The target is a DsrE family protein from Weissella soli.

Target sequence: MDVIFHIDETIKWPTVLSNLKHMNEWYKQTGTTGTIELLINGEAVEQAMKASDVNFTEMIDRNIKIAVCQNSLDQRQIAKEDLKDAVSLVVPSGVVELAIKQQQGYSYIKP

Starting minibinder: SNYTYEELTQILMQLSKKFLAQGEKEVTDYLIYAIMWAFMGKEKELEETIEDAKKALEEAGLDEEKEEVEKLLEELLEAMKERNQ

In silico complex, binder last:
């Protein structure tokens, strides 16, 4: 089962992190396999920076694929080099990534 | 190249649909990303995505498709450079 979580507002980080944890726990408990991806766009890309205190460690430990929108970075003048090492991928457009993955059968979740 | 920028984009989109129907999700992603990087004028990102697409096709055992895709993606890169000067 493949899922894509979406965060675009800074205030949502605690809820999104909690939901990602619970989804990973459900995969482990049930033996479910598949990709858990987080797509970060809008203002939420600011917490993907090294300078941010938001902790990505649990997502890495749970093998969550972390994708950041390049358009959102450009709008905020954030360089790729300033992103946390935990970021798996920078995609050209967050909305296109969401559309592509849903077309591939991913369940869309915006907490 | 015999293809315009617009023709290359259309060919690559059709190939992405073909790969998706075959279950090659990573290859599909890389083709779509490449088209978008070219549209955005992101040369370094396009070059990196070409290498990622080649590796994904190799790992899938699709060597003939790898040659066709590589040629089309390199033509896309050149067409993008010509548009941007």
């Amino acid at each position: 089962m493949d899922v894509i979580f979406h965060i675009d507002e800074t205030i949502k980080w605690p809820t999104v992190l909690s939901n990602l944890k619970h989804m990973n726990e459900w995969y482990k408990q049930t033996g479910t396999t598949g990709t858990i991806e987080l797509l970060i766009n809008g203002e939420a890309v600011e917490q993907a920076m090294k300078a941010s205190d938001v902790n990505f460690t649990e997502m890495i430990d749970r093998n969550i694929k972390i994708a950041v929108c390049q358009n959102s970075l450009d709008q905020r003048q954030i360089a790729k080099e300033d992103l946390k090492d935990a970021v798996s991928l920078v995609v050209p457009s967050g909305v296109v990534e969401l559309a592509i993955k849903q077309q591939q059968g991913y369940s869309y979740i915006k907490p | 190249s015999n293809y315009t920028y617009e023709e290359l984009t259309q060919i690559l989109m059709q190939l992405s649909k073909k790969f998706l129907a075959q279950g090659e999700k990573e290859v599909t992603d890389y083709l779509i990303y490449a088209i978008m990087w070219a549209f955005m004028g992101k040369e370094k990102e396009l070059e990196e995505t070409i290498e990622d697409a080649k590796k994904a096709l190799e790992e899938a055992g699709l060597d003939e498709e790898k040659e066709e895709v590589e040629k089309l993606l390199e033509e896309l890169l050149e067409a993008m450079k010509e548009r941007n000067q």

Every structure here, and every verdict on binding, came from prediction rather than from experiment.

We began with K25R/D29T/M36E, all on the binder's second helix. K25 formed a salt bridge with target D2, lay against target Q104 and hydrogen-bonded to its backbone. D29 paired with target K101 and also bonded to Q104, while M36 rested on target P92, S93 and V96. The variant was expected to be a stronger binder than the start, so it became the reference, our basis for comparison. R25 kept the lysine's contacts and added a backbone hydrogen bond to Q104. T29 held Q104 but gave up K101, E36 retained P92 and V96, and binder Y33 now reached target I100. The extra bonding and packing may have outweighed the lost salt bridge, though no single mutation could be credited.

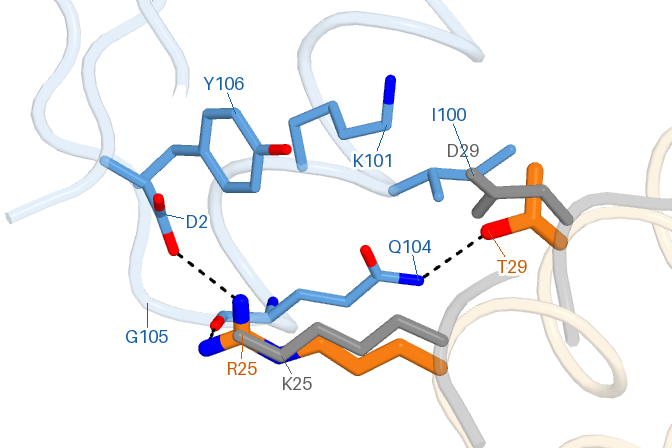
K25R and D29T near target D2, K101 and Q104, with old side chains in gray, new ones in orange and target residues in blue. In every panel, a dashed line is a polar contact in that particular model; the description keeps to bonds found in a majority of the models.

Next came T28Q/F39M, on the same helix. T28 only grazed target Q104, and F39 had no lasting contact with the target. The prediction was for a stronger binder, and this became the reference, carrying all five mutations forward. Q28 hydrogen-bonded to target Q103 and Q104, and binder L20 settled against Q104, as it had at the start. Glutamine's longer reach and its amide, both donor and acceptor, plausibly suited these helical glutamines. M39 still made no steady contact, so its part was unclear.

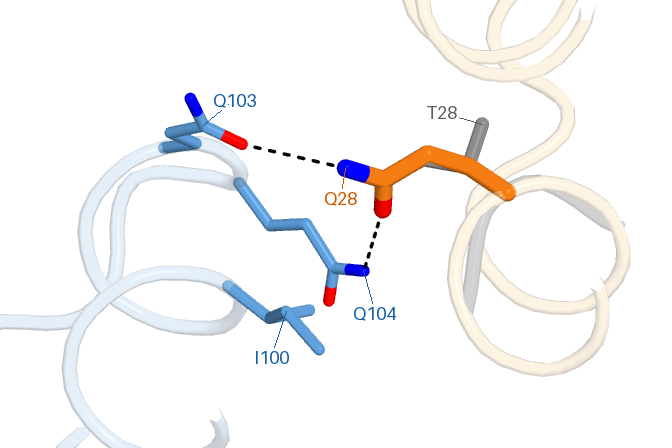
T28Q beside target I100, Q103 and Q104.

Y33L/E36D changed the middle of that helix. Y33 covered target L89, V91, P92 and I100 and hydrogen-bonded to E97, while E36 lay on target P92 and V96. This variant was expected to be a much weaker binder than the reference. Leucine kept only P92 and I100. D36 gained hydrogen bonds to target S93 but left V96, and binder T29 picked up I100. The new polar bonds apparently could not pay for the lost hydrophobic cover and the bond to E97.

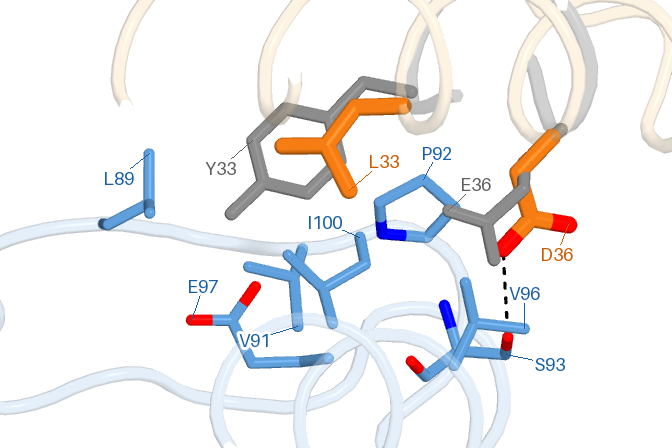
Y33L and E36D with target L89, V91, P92, S93, V96 and E97.

In L20V/E36K/M40F, the mutations replaced L20, which leaned on target Q104 from the first helix; E36, on target P92 and V96; and M40, on target Q70, N71 and P92. A far weaker binder was predicted. The shorter valine hardly reached Q104, F40 lost Q70, and binder Y33 traded packing on I100 for packing on E97. K36 kept the same neighbours with the opposite charge. Poorer fit at either end of the site could have been responsible, as could the charge reversal.

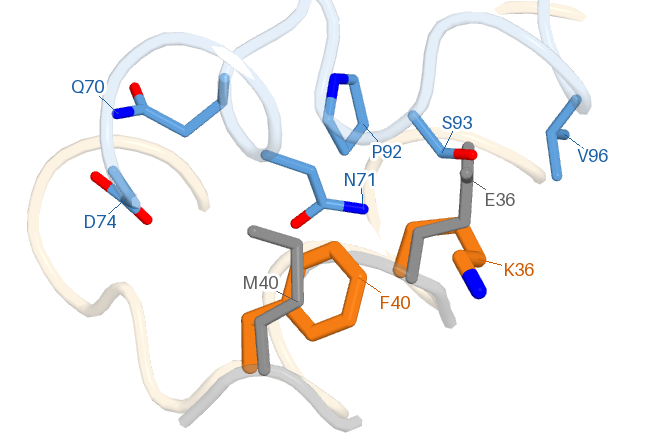
M40F and E36K near target Q70, N71, P92 and V96.

Then we had L20H/R25L/W37H. L20 and R25 both met target Q104, R25 also paired with target D2, and W37, on the second helix, spread across target Q70, V91 and P92. Here the expectation was a much weaker binder. H20 shifted to target Q103, bonding to its backbone. L25 stayed on Q104 but lost one hydrogen bond and the salt bridge, and H37 touched only P92. Removing both a charge pair and a broad aromatic surface probably cost more than H20 returned.

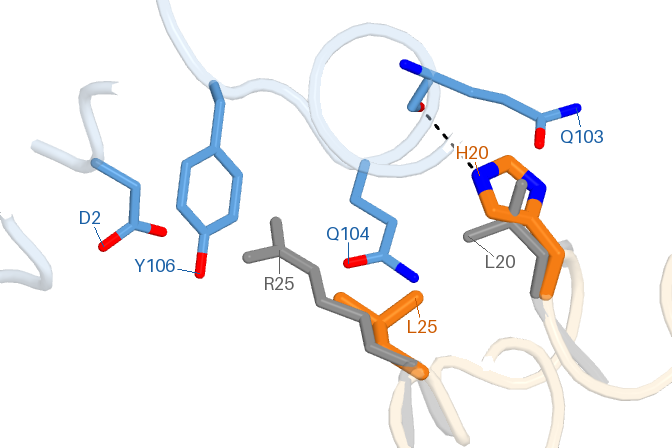
R25L and L20H beside target D2, Q103 and Q104.

Y33H/E45N altered the tyrosine lying across target L89, V91, P92, E97 and I100, together with a third-helix glutamate that paired with target K80. The variant was expected to bind more weakly than the reference. Histidine preserved the bond to E97 and the packing on V91 and P92, but its smaller ring missed L89 and I100. Neutral N45 came away from the target. Either the thinner packing or the missing salt bridge could have explained the decline.

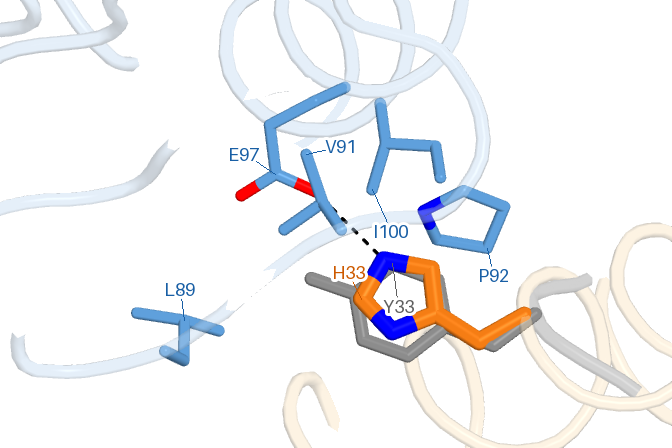
Y33H among target L89, V91, P92, E97 and I100.

With L20N/Y33W/M40P, the residues replaced were the leucine on target Q104, that same tyrosine, and the methionine on target Q70, N71 and P92. This was predicted to be a far weaker binder. N20 merely brushed Q103 and Q104. Tryptophan covered L89, V91 and P92 but lost I100 and the bond to E97, so a bigger ring brought no extra contact. P40 left the target altogether, and because proline lacks a backbone amide hydrogen, it may also have disturbed the helix.

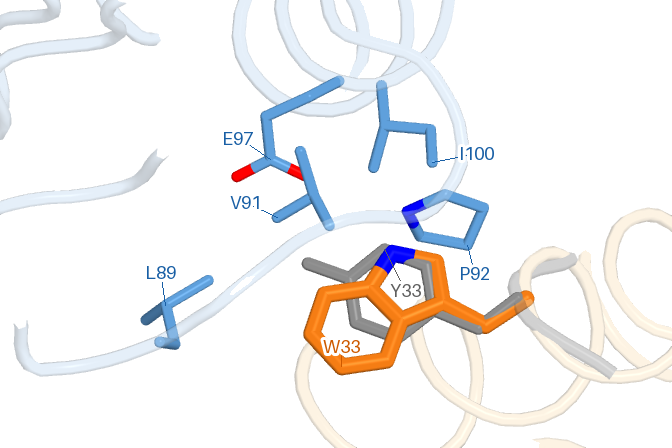
Y33W with target L89, V91, P92, E97 and I100.

R25N/M40R changed both ends of the second helix, where R25 held target D2 and Q104, and M40 lay on target Q70, N71 and P92. We were left with what was expected to be a weaker binder. N25 lost D2 and one bond to Q104. R40 hydrogen-bonded to N71 and kept P92, but not Q70. Elsewhere, binder K42, in the following loop, lost its salt bridge to target D74, and binder Y33 lost I100, although binder L20 and T29 gained some packing. Two broken salt bridges were a plausible cause.

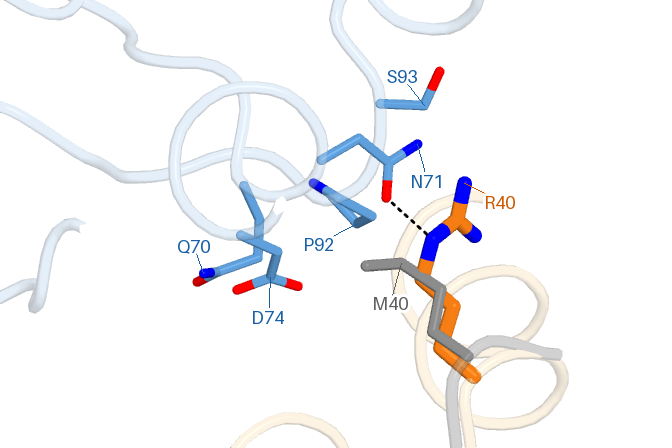
M40R near target Q70, N71, D74 and P92.

L20N/E45I took on two outlying contacts, L20 against target Q104 and E45 paired with target K80. The models again pointed to a weaker binder. N20 scarcely met Q103 or Q104, and I45, with no charge to offer the lysine, made no stable contact. Binder Y33 added packing on target E97, apparently without making up the difference. Taken together, the contacts at the rim seemed to matter.

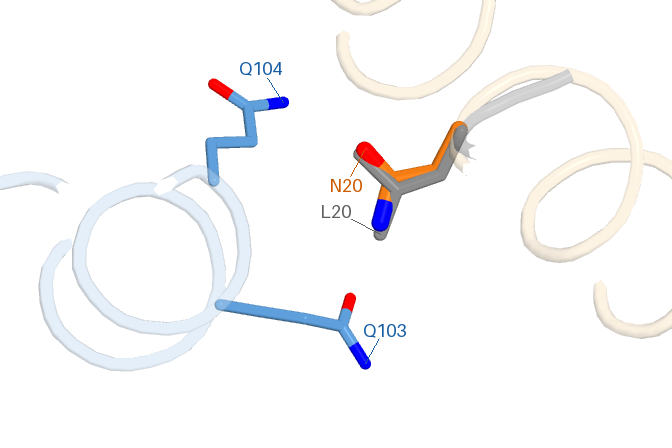
L20N beside target Q103 and Q104.

In Q28E/I32Y/Y33A, the starting points were Q28, bonded to target Q103 and Q104; I32, resting on target I100; and Y33, spanning target L89, V91, P92, E97 and I100. The result was expected to be a much weaker binder. E28 bonded only to Q104, consistent with a carboxylate that accepts hydrogen bonds but normally cannot donate them, and binder L20 slipped off Q104. Alanine touched just P92. Y32 stayed on I100, so a tyrosine one position over did not recover the lost surface, which likely contributed to the drop.

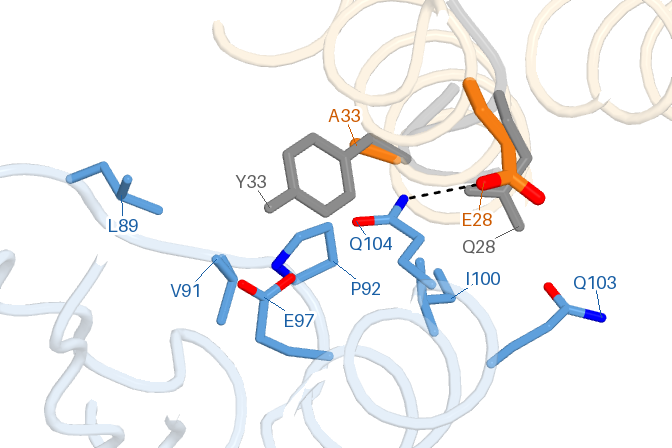
Y33A and Q28E with target V91, P92, E97, I100, Q103 and Q104.

Y33V/E36M/W37Y mutated three residues that shared target P92. Y33 also reached target L89, V91, E97 and I100, E36 reached V96, and W37 reached Q70 and V91. Prediction made this a far weaker binder. M36, the original residue, matched the glutamate's contacts, but V33 and Y37 each retained only P92. Binder K42 gained packing on Q70. With both large rings replaced, the target strand carrying L89 and V91 lost its cover, the likeliest explanation.

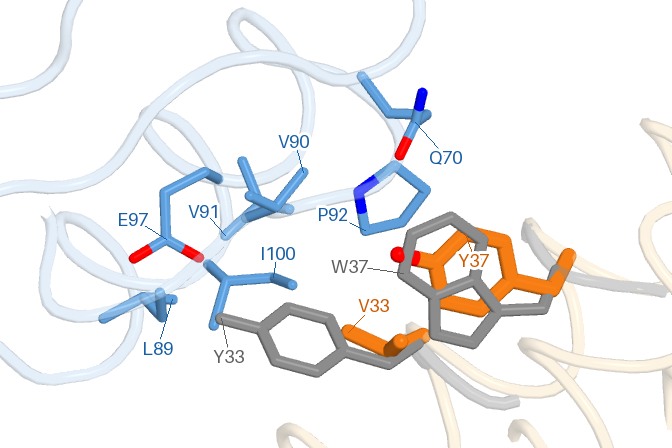
Y33V and W37Y near target Q70, L89, V91, P92 and E97.

W37I/M40F involved neighbours one helical turn apart. Both touched target Q70 and P92, with W37 also on V91 and M40 on N71. A much weaker binder was expected here too. I37 kept only P92, F40 kept N71 and P92, and binder Y33 lost target I100. Both replacements were hydrophobic, yet neither engaged Q70, suggesting that this patch needed the right shape as well as a nonpolar surface.

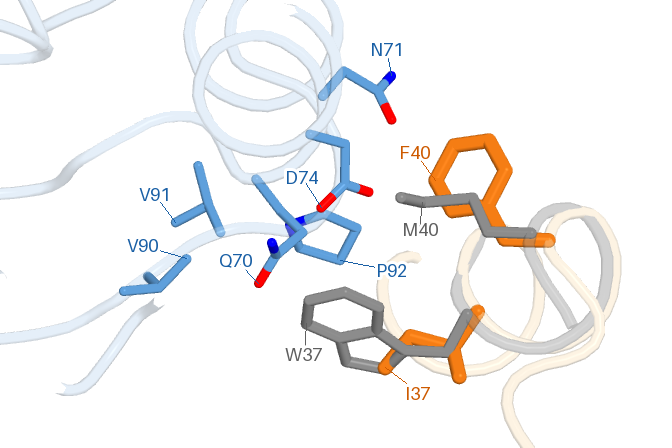
M40F and W37I beside target Q70, N71, V91 and P92.

We then came to R25N/I32M/Y33K. R25 had engaged target D2 and Q104, I32 had sat on target I100, and Y33 had covered the patch around target V91 while bonding to E97. This variant was predicted to bind far more weakly. M32 kept I100 and binder L20 gained Q103, but N25 lost the salt bridge and one bond to Q104. K33 touched only P92 and, despite its charge, formed no salt bridge with E97. A flexible, charged chain was probably a poor stand-in for a flat ring.

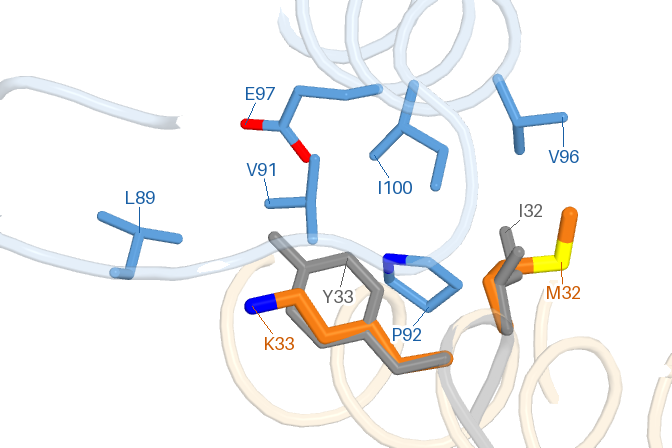
Y33K and I32M with target L89, V91, P92, E97 and I100.

Y33F/E36Q made two conservative changes, removing the hydroxyl that bonded to target E97 and the charge from the side chain on target P92 and V96. The expectation was a weaker binder. F33 still covered target L89, V91 and P92 but lost E97 and I100, while Q36 kept the glutamate's contacts. That pointed to the hydroxyl as useful, perhaps for positioning the ring, though an effect of the lost charge could not be excluded.

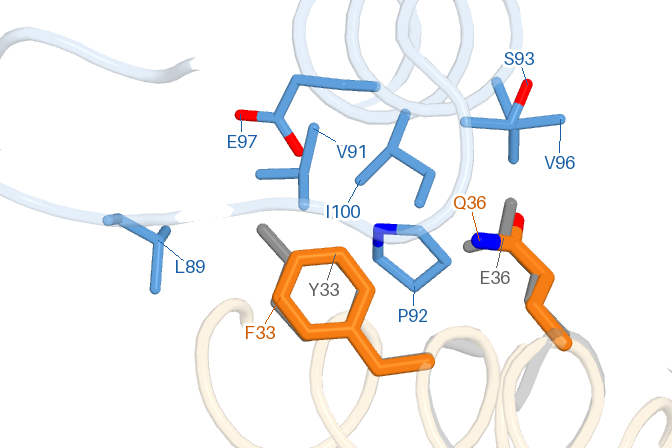
Y33F and E36Q near target V91, P92, V96, E97 and I100.

L20A/Q28S shortened the leucine resting on target Q104 and the glutamine bonded to target Q103 and Q104. Compared with the reference, it was expected to be a weaker binder. Neither new residue held on to the target, and binder R25 lost a backbone hydrogen bond to Q104. Serine can form hydrogen bonds, but here it was presumably too short to reach a partner.

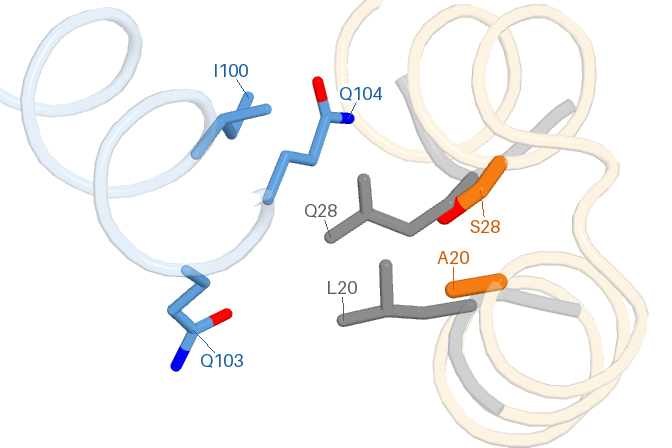
Q28S and L20A beside target I100, Q103 and Q104.

In R25N/T29D/W37Y, R25 had held target D2 and Q104, T29 had bonded to Q104, and W37 had covered target Q70, V91 and P92. The prediction was a weaker binder. D29 restored the original salt bridge to target K101, and Y37 bonded to the backbone of target V90 but packed only on P92. N25 lost D2 and both bonds to Q104. Binder Y33 lost I100, while binder L20 and K42 gained packing on Q103 and Q70. The gains apparently fell short of what arginine and tryptophan had supplied.

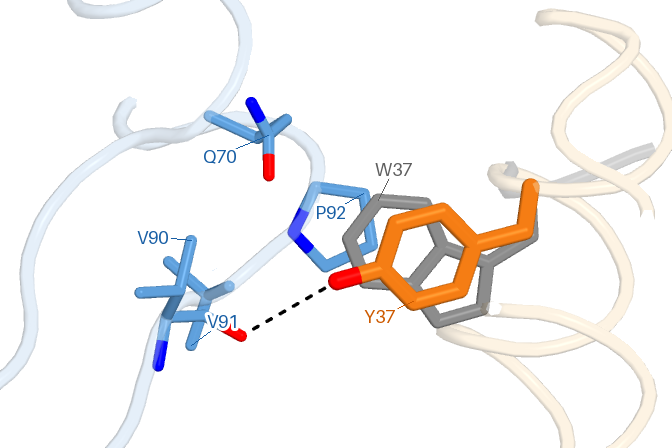
W37Y with target Q70, V90, V91 and P92.

The best design overall was therefore the reference carrying K25R/T28Q/D29T/M36E/F39M. It was expected to be a much stronger binder than the start, and its interface was predicted with confidence.

Final sequence: SNYTYEELTQILMQLSKKFLAQGEREVQTYLIYAIEWAMMGKEKELEETIEDAKKALEEAGLDEEKEEVEKLLEELLEAMKERNQ

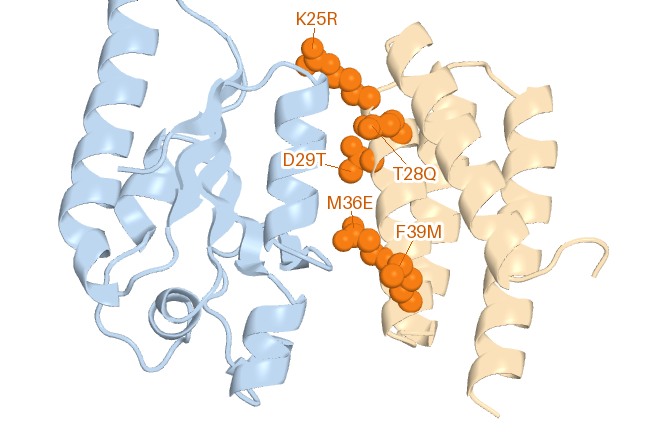
The whole final complex, with the target in pale blue, the binder in pale orange and side chains that differ from the start as orange spheres.

So what did this target want? Mutations always came in groups, so each preference was an inference, but the predictions favored a binder helix presenting two large aromatics around target P92. Tyrosine at binder position 33 covered target L89, V91 and I100 while bonding to E97, and tryptophan at 37 spanned target Q70, V91 and P92. Around them, the binder's I32 met target I100, E36 lay on V96, and flexible M40 fitted against Q70 and N71.

At the target's Q103 and Q104, the predictions favored side chains with reach: the binder's L20 for packing, Q28 for hydrogen bonds, and R25, which also paired with target D2. Binder T29 added a further bond to Q104. At the other edge, they favored keeping binder K42 opposite target D74 and binder E45 opposite target K80.

The changes to avoid, on these predictions, were replacing either aromatic, especially with a non-aromatic residue, shortening binder positions 20, 25 or 28, removing the charge at 25 or 45, and putting phenylalanine, arginine or proline at 40. Variants that gained a hydrogen bond while giving up established packing were consistently expected to be weaker binders.